User: The target is a head-tail adaptor protein from Eubacteriales Family XIII. Incertae Sedis.

Target sequence: MNIGKLDSKIKIYKQTIGTNELGEQQPEETLLKTIWAAVSPRTGSMMNGRAADVMLSKTTHCIAIRAEEASDITVDCLIRWNDLNEKEHLFDVDYVLPPTRKSRFTEVYVQEVV

Starting minibinder: GGEDETEEERERREYLEELAEDYRDAQGQFRAFLEEAAGRRRKLVEAAAAGEVPSGEEFARRLAALDAHKATVSQYYEQKLRKLKLNMRLVALQ

The two are predicted to dock like this:
């Protein structure tokens, strides 16, 4: 991944189980934060190894963010991003690379929800 | 002994521990939800047997709604558990 600048704004939502007006549990979304990111289509393996490629075969995009933003981003997050044509994309988070102290950035692998 | 754990190895281990905890928590939440869903379904059947549901058509509609809701929430938990296991496997490959 080439991370030149974080030039896109994304909205990160956390999906939790809430209760609707009928007292029934249901998935709900709560806006977690709006941050800068680099949104890239996934082109080939972003992780070394064929096993990783197979496990991530359904991912469509890689989203780079600053490492300090990653601690509360988990697999139950959804991400919304408006592209240059103002089309809204909805992403489901599949994998979050573990944070390291050596990198200022981390990567989130996502599937676009159609 | 061996050598001390590197900072990167410690960070990976701590991340795996966090994922495992989240996995166990989601399992517990899913089990609790399934118990609640079964209870709601049982109460509807009991209400119908007691004549507290206006018609067979209304009973069928309410039952279908309960089953559809259970399916929706179950899919949420099943997907979350699948993704947590994926993350643990990918971290272990590093």
């Amino acid at each position: 991944m080439n991370i030149g600048k974080l030039d896109s704004k994304i909205k990160i939502y956390k999906q939790t189980i809430g209760t609707n007006e009928l007292g029934e549990q249901q998935p709900e979304e709560t806006l977690l934060k709006t941050i800068w990111a680099a949104v890239s289509p996934r082109t080939g393996s972003m992780m070394n190894g064929r096993a990783a490629d197979v496990m991530l075969s359904k991912t469509t995009h890689c989203i780079a963010i600053r490492a300090e933003e990653a601690s509360d981003i988990t697999v139950d997050c959804l991400i919304r991003w408006n592209d240059l044509n103002e089309k809204e994309h909805l992403f489901d988070v599949d994998y979050v690379l573990p944070p390291t102290r050596k990198s200022r950035f981390t990567e989130v692998y996502v599937q676009e929800v159609v | 002994g061996g050598e001390d754990e590197t900072e990167e190895e410690r960070e990976r281990r701590e991340y795996l521990e966090e994922l495992a905890e989240d996995y166990r928590d989601a399992q517990g939440q899913f089990r609790a939800f399934l118990e609640e869903a079964a209870g709601r379904r049982r109460k509807l059947v009991e209400a119908a047997a007691a004549g507290e549901v206006p018609s067979g058509e209304e009973f069928a509609r309410r039952l279908a709604a309960l089953d559809a809701h259970k399916a929706t929430v179950s899919q949420y938990y099943e997907q979350k558990l699948r993704k947590l296991k994926l993350n643990m496997r990918l971290v272990a490959l590093q």

Model: All structures here, and all verdicts on whether binding strengthens, weakens or holds, are computed rather than measured.

User: The first trial is K83E with Q94L. Binder Lys83 forms a salt bridge with target Asp92 and hydrogen-bonds to the Val75 and Val93 backbone, while binder Gln94 touches Met47 and hydrogen-bonds to Tyr95. What happens?

Model: The pair is predicted to be very harmful, leaving no reliable binding pose. Glutamate probably repels target Asp92 and cannot donate those backbone hydrogen bonds, though Q94L may contribute.

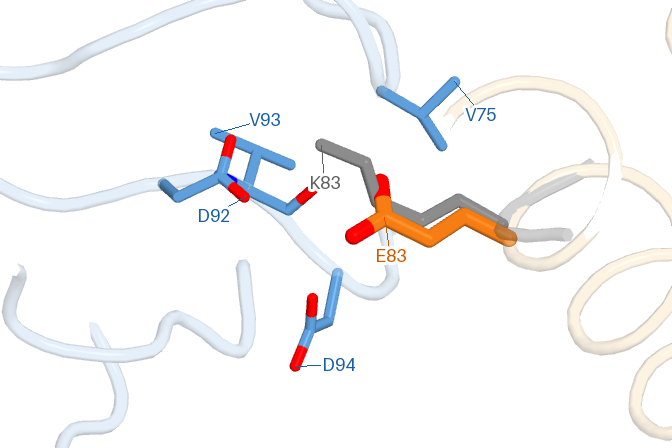
K83E overlaid on the earlier pose near target Val75, Asp92 and Val93, with the old side chain gray, the new orange and target residues blue. Here and below, any dashes link polar atoms that lie close in one sampled model; the text counts only contacts that most of the models share.

User: What about V45E with Q79K? Neither original residue keeps steady contact with the target.

Model: This is computed to be favorable and becomes the running best. Binder Glu45 makes no lasting contact, but Lys79 forms a salt bridge with target Asp92, the likelier source of the gain.

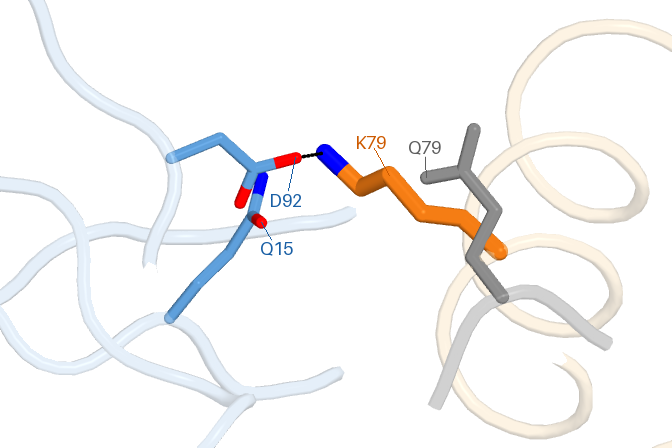
Q79K with target Gln15 and Asp92.

User: And L84H with Q94R? Binder Leu84 rests against target Val75, and Gln94 hydrogen-bonds to Tyr95.

Model: These are expected to hurt. Histidine still meets target Val75, while arginine trades the Tyr95 bond for contact with Pro98. A polar ring may suit the greasy valine less well than leucine does.

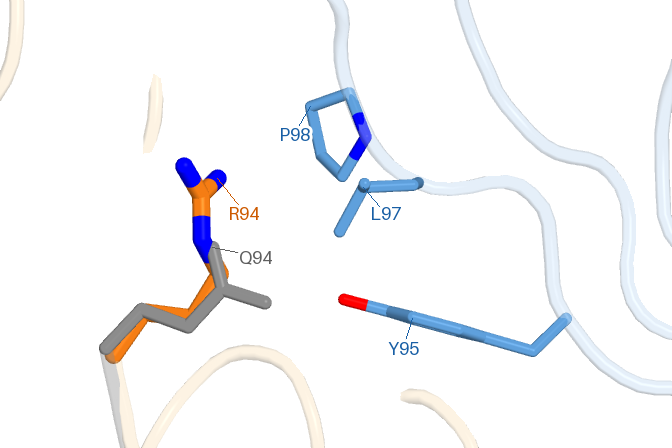
Q94R with target Tyr95, Leu97 and Pro98.

User: Next is K80N with Q94G. Binder Lys80 pairs with target Asp76, and Gln94 bonds to Tyr95.

Model: The combination is computed to be unfavorable. The shorter, neutral asparagine only grazes target Val75 and Asp76, and glycine loses the Tyr95 bond. The missing salt bridge is a plausible cause.

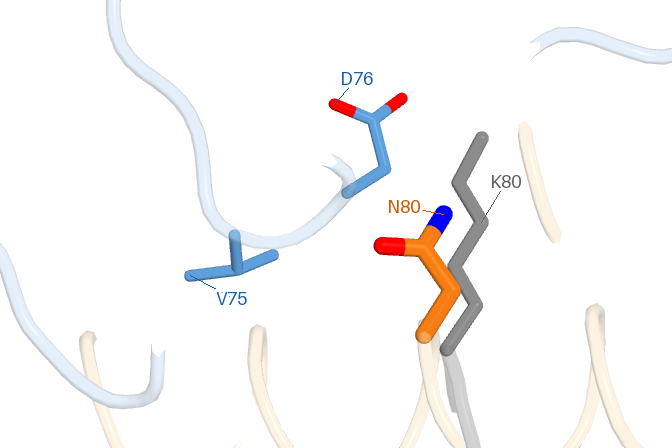
K80N with target Val75 and Asp76.

User: What do L86Q and L93I do? Both leucines lie against target Met55.

Model: They are predicted to be harmless, and the running best stands. Binder Gln86 keeps Met55 and adds a bond to its backbone, while Ile93 shifts to target Ala51 and Ala52. Binder Gln94 loses its Tyr95 bond, suggesting that bond is dispensable.

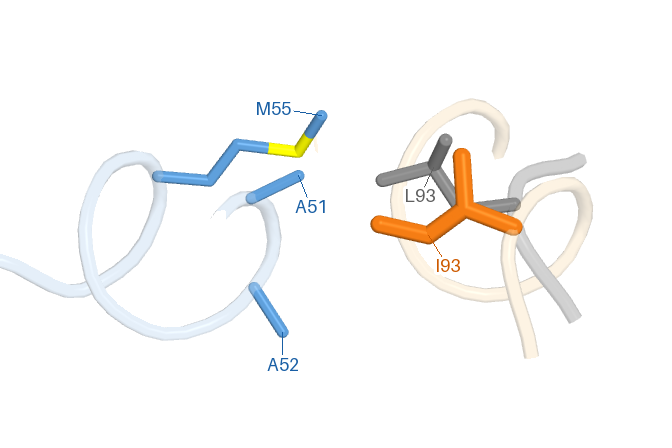
L93I with target Ala51, Ala52 and Met55.

User: How about K83E with N87L? Binder Lys83 holds target Val75, Asp92 and Val93, while Asn87 bonds to the Asp94 backbone and touches Tyr95.

Model: This is expected to hurt severely, and no credible pose emerges. Both substitutions remove hydrogen-bond donors facing the target's backbone, and the charge reversal probably adds repulsion.

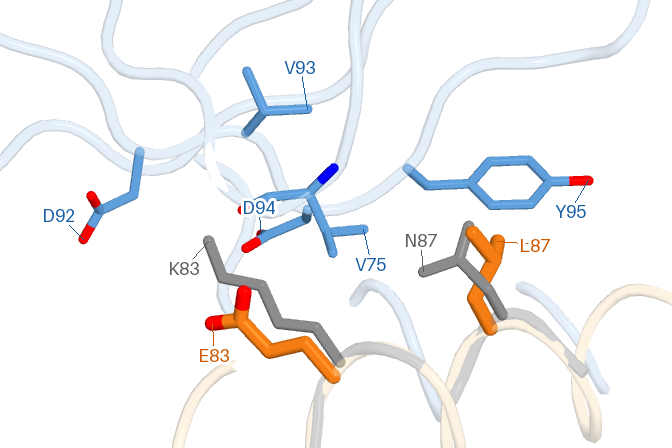
K83E and N87L with target Val75, Asp92, Val93, Asp94 and Tyr95.

User: And L84V with L93R? These leucines contact target Val75 and Met55, respectively.

Model: The result is computed to be unfavorable. The shorter valine hardly reaches target Val75, and arginine brings a charge against nonpolar Ala51 and Met55. Either could be responsible.

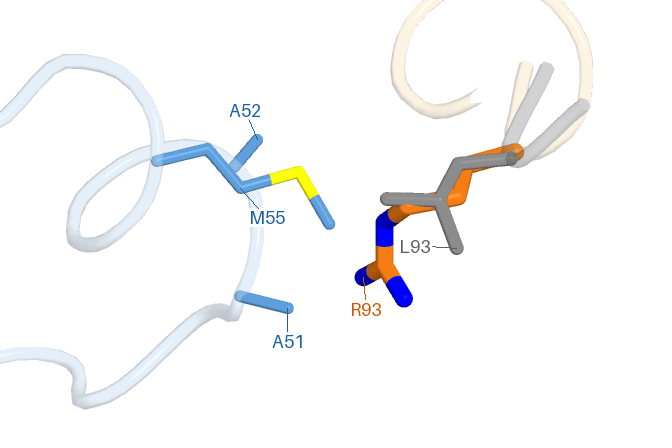
L93R with target Ala51, Ala52 and Met55.

User: Consider Y76D with Y77L. Both tyrosines touch target Ile17, and Tyr76 also covers Gln15.

Model: Together they are predicted to be very harmful, with no dependable pose. Losing both rings and placing a charge by target Ile17 probably undoes the packing along that strand.

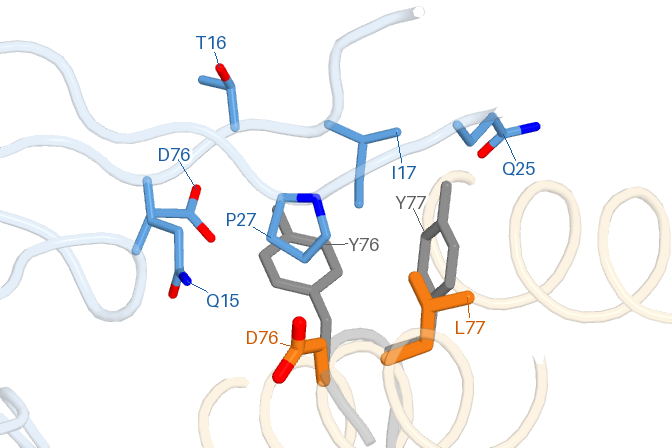
Y76D and Y77L overlaid on the earlier pose near target Gln15, Ile17 and Pro27.

User: What of Y76F with K79L? Binder Tyr76 lies on target Gln15 and Ile17, and Lys79 pairs with Asp92.

Model: These are computed to be neutral and are not kept. Phenylalanine covers the same residues plus target Pro27, so the hydroxyl seems unnecessary. Leucine only brushes Asp92, so either that salt bridge matters little or the ring's packing compensates.

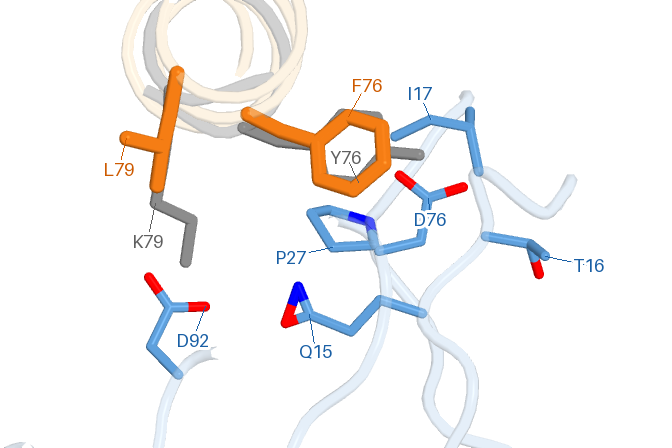
Y76F and K79L with target Gln15, Ile17, Pro27 and Asp92.

User: Then E36S with K79W? Binder Glu36 hydrogen-bonds to target Gln25, and Lys79 has its Asp92 bridge.

Model: The pair is expected to hurt. Serine loses Gln25, while tryptophan contacts target Gln15 and Asp76 and hydrogen-bonds to Asp92. Contacts with target Gly23 and Glu24 also vanish, so that stretch may loosen.

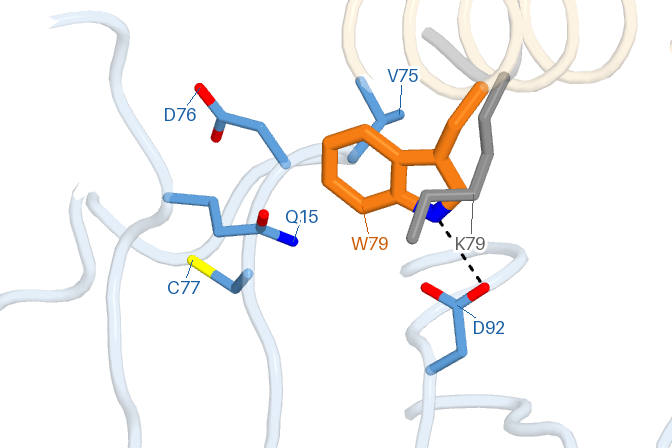
K79W with target Gln15, Asp76 and Asp92.

User: What about K83R with L86R? Binder Lys83 bonds to the target's Val75 and Val93 backbone and pairs with Asp92, and Leu86 touches Met55.

Model: This is predicted to be harmful. Both arginines form salt bridges with target Asp94, and Arg83 keeps Asp92, but its backbone hydrogen bonds disappear. Lysine's compact tip apparently fits this site in a way that extra charge pairs cannot replace.

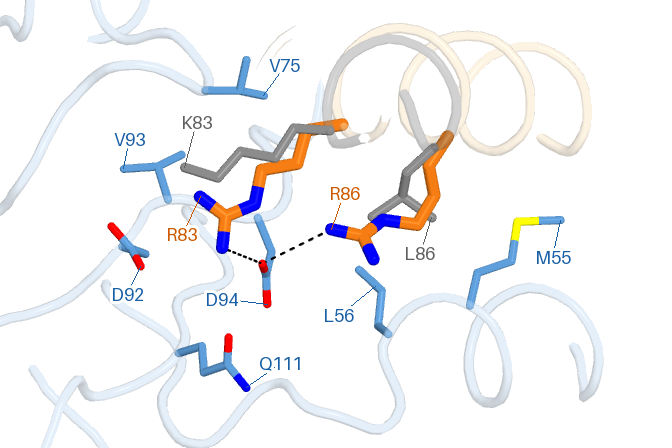
K83R and L86R with target Met55, Val75, Asp92, Val93 and Asp94.

User: And L86F with L90F? Binder Leu86 touches target Met55, while Leu90 nestles among Ala52, Met55, Leu56 and Tyr95.

Model: They are computed to be unfavorable. Binder Phe90 keeps the same neighbors, and Phe86 adds target Leu56 and Tyr95. The contacts do not explain the decline, though two rings may crowd the patch.

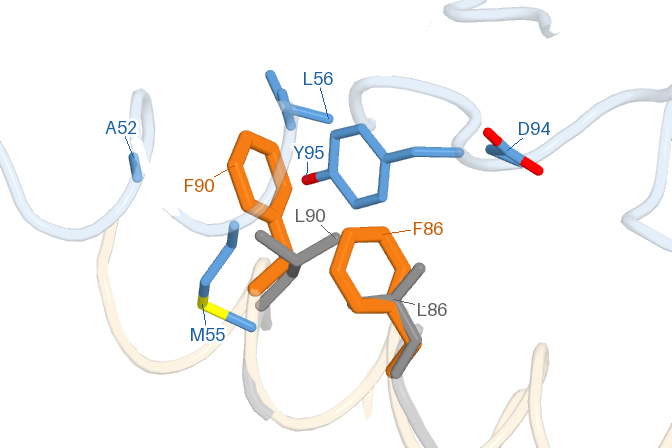
L86F and L90F with target Ala52, Met55, Leu56 and Tyr95.

User: How does E36F with Y76A fare? Binder Glu36 bonds to target Gln25, and Tyr76 covers Gln15 and Ile17.

Model: It is expected to hurt. Phenylalanine finds no steady partner, and alanine retains only target Ile17. The lost hydrogen bond and reduced packing could both matter.

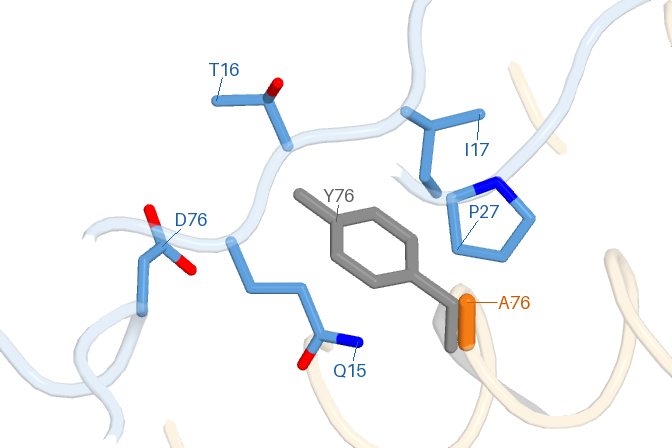
Y76A with target Gln15, Ile17 and Pro27.

User: Next is H69N with R89T. Binder His69 touches target Glu24 and Gln25 and bonds to the latter's backbone, while Arg89 lies against Met55.

Model: This is predicted to be helpful and becomes the running best. Asparagine keeps the backbone bond, and threonine keeps Met55. Binder Asn87 gains a bond to the target's Val96 backbone and Val91 meets Pro98, though Leu93 leaves Met55. The smaller side chains may let the helix settle better, but neither can be credited alone.

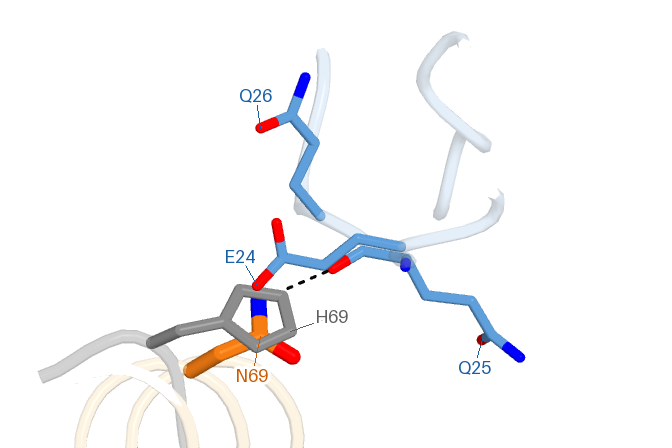
H69N with target Glu24, Gln25 and Gln26.

User: And T72E with V91A? Binder Thr72 touches target Pro27, and Val91 touches Pro98.

Model: These are predicted to be harmless, but are not kept. Glutamate still meets Pro27, while alanine only skims target Tyr95 and Pro98. Both positions seem tolerant.

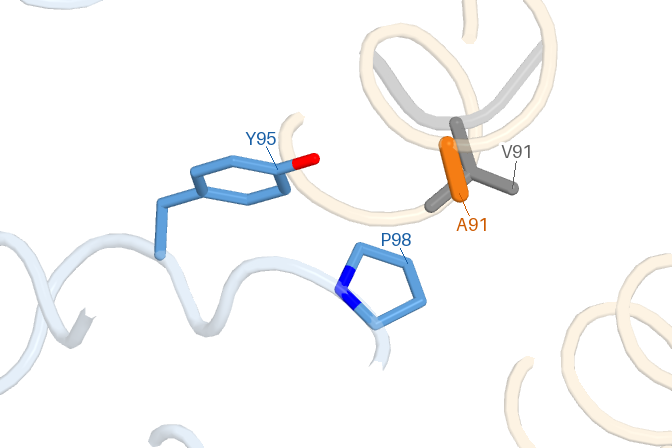
V91A with target Tyr95 and Pro98.

User: What about Y76M with N87L? Binder Tyr76 covers target Gln15 and Ile17 and bonds to the Gln15 backbone. Asn87 bonds to the Asp94 and Val96 backbone and touches Tyr95.

Model: The pair is computed to be strongly unfavorable. Methionine contacts target Gln15, Ile17 and Pro27, and leucine keeps Tyr95, but both positions lose their backbone bonds. Since Y76F was tolerated without a hydroxyl, losing the Asn87 amide is the likelier cause, though the missing ring may count too.

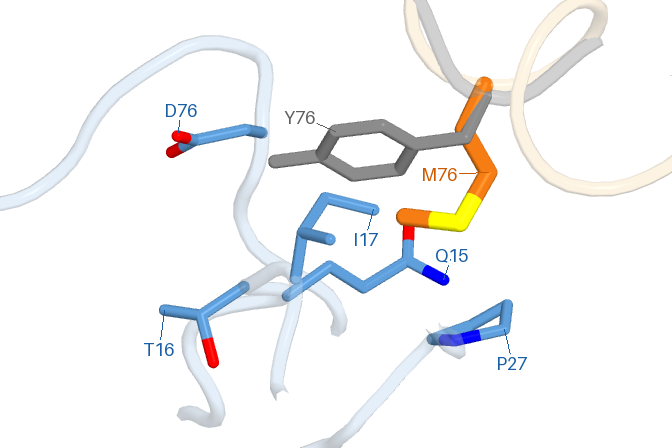
Y76M with target Gln15, Ile17 and Pro27.

User: Then R41K with V91A? Binder Arg41 has no steady target partner, and Val91 touches target Pro98.

Model: Binding is expected to stay about the same, so the running best remains. Lysine has no partner either, and alanine's weaker contact with Pro98 appears to cost little.

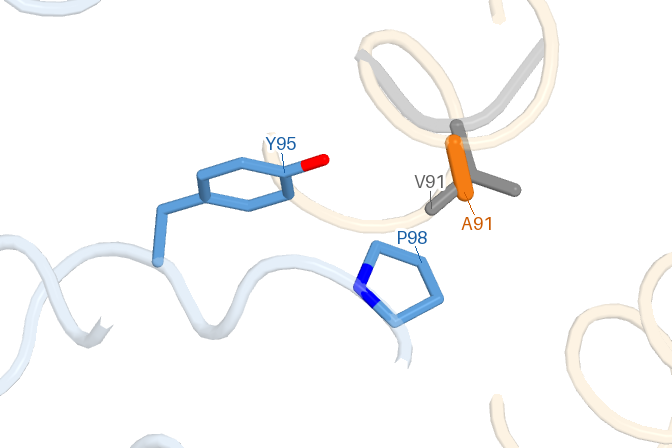
V91A beside target Tyr95 and Pro98.

User: And Q29K with R41K? Neither original residue holds the target.

Model: They are computed to be neutral and are not adopted. Neither lysine makes a lasting contact, which probably explains it.

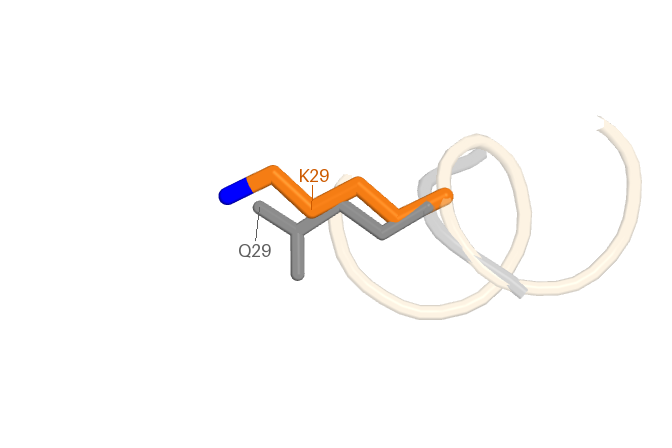
Q29K, with no target residue close enough to draw.

User: What of G2P with V91A? Binder Gly2 has no steady contact, and Val91 meets target Pro98.

Model: This is predicted to be harmless, leaving the running best in place. Proline does not engage the target and alanine again grazes Tyr95 and Pro98, so neither position seems to carry much.

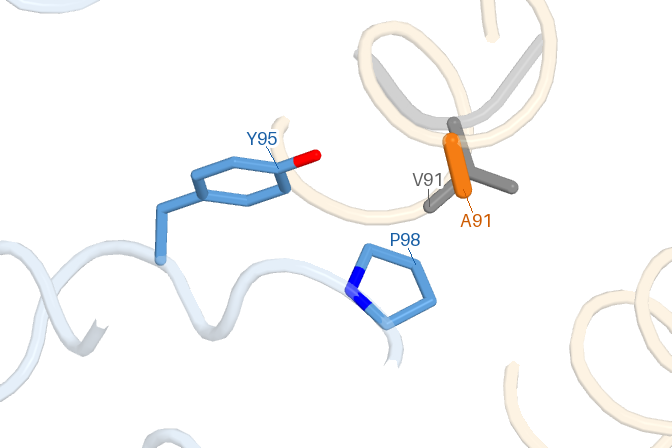
V91A near target Tyr95 and Pro98.

User: Which design is best overall, and what does this target want?

Model: The best carries V45E, Q79K, H69N and R89T. It has a confidently modelled interface and is predicted to bind better than the start.

Final sequence: GGEDETEEERERREYLEELAEDYRDAQGQFRAFLEEAAGRRRKLEEAAAAGEVPSGEEFARRLAALDANKATVSQYYEKKLRKLKLNMTLVALQ

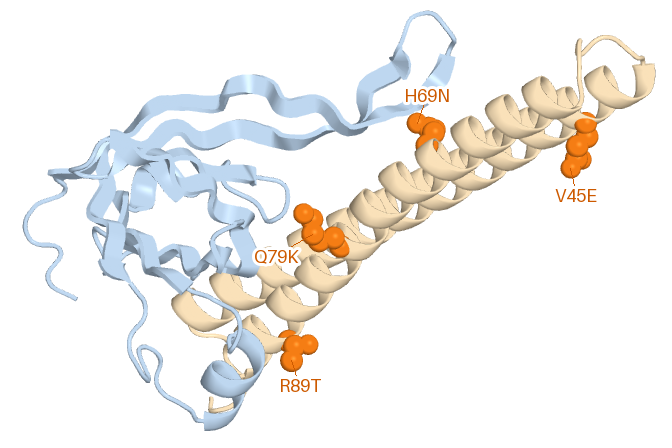
The final complex, with the target pale blue, the binder pale orange and side chains that differ from the start as orange spheres.

Because substitutions came in pairs, individual roles are inferred. The predictions favor a second helix that hydrogen-bonds to the target's exposed backbone, with binder Lys83 reaching Val75 and Val93, Asn87 reaching Asp94 and Val96, and Asn69 reaching Gln25. They also favor lysines at binder positions 80 and 83, and less firmly 79, opposite target Asp76 and Asp92.

For packing, they favor an aromatic ring at binder position 76, alongside Tyr77, over target Ile17. Leucine suits position 84 against target Val75 and position 90 in the patch around Met55, with threonine nearby at 89. Binder Glu36 is worth keeping for target Gln25, while positions 72 and 91 are forgiving.

The predictions argue most strongly against glutamate at binder position 83, leucine at 87, and aspartate at 76 with the neighboring ring removed. They also disfavor arginine at 83 and paired phenylalanines at 86 and 90, whose added contacts bring no predicted gain.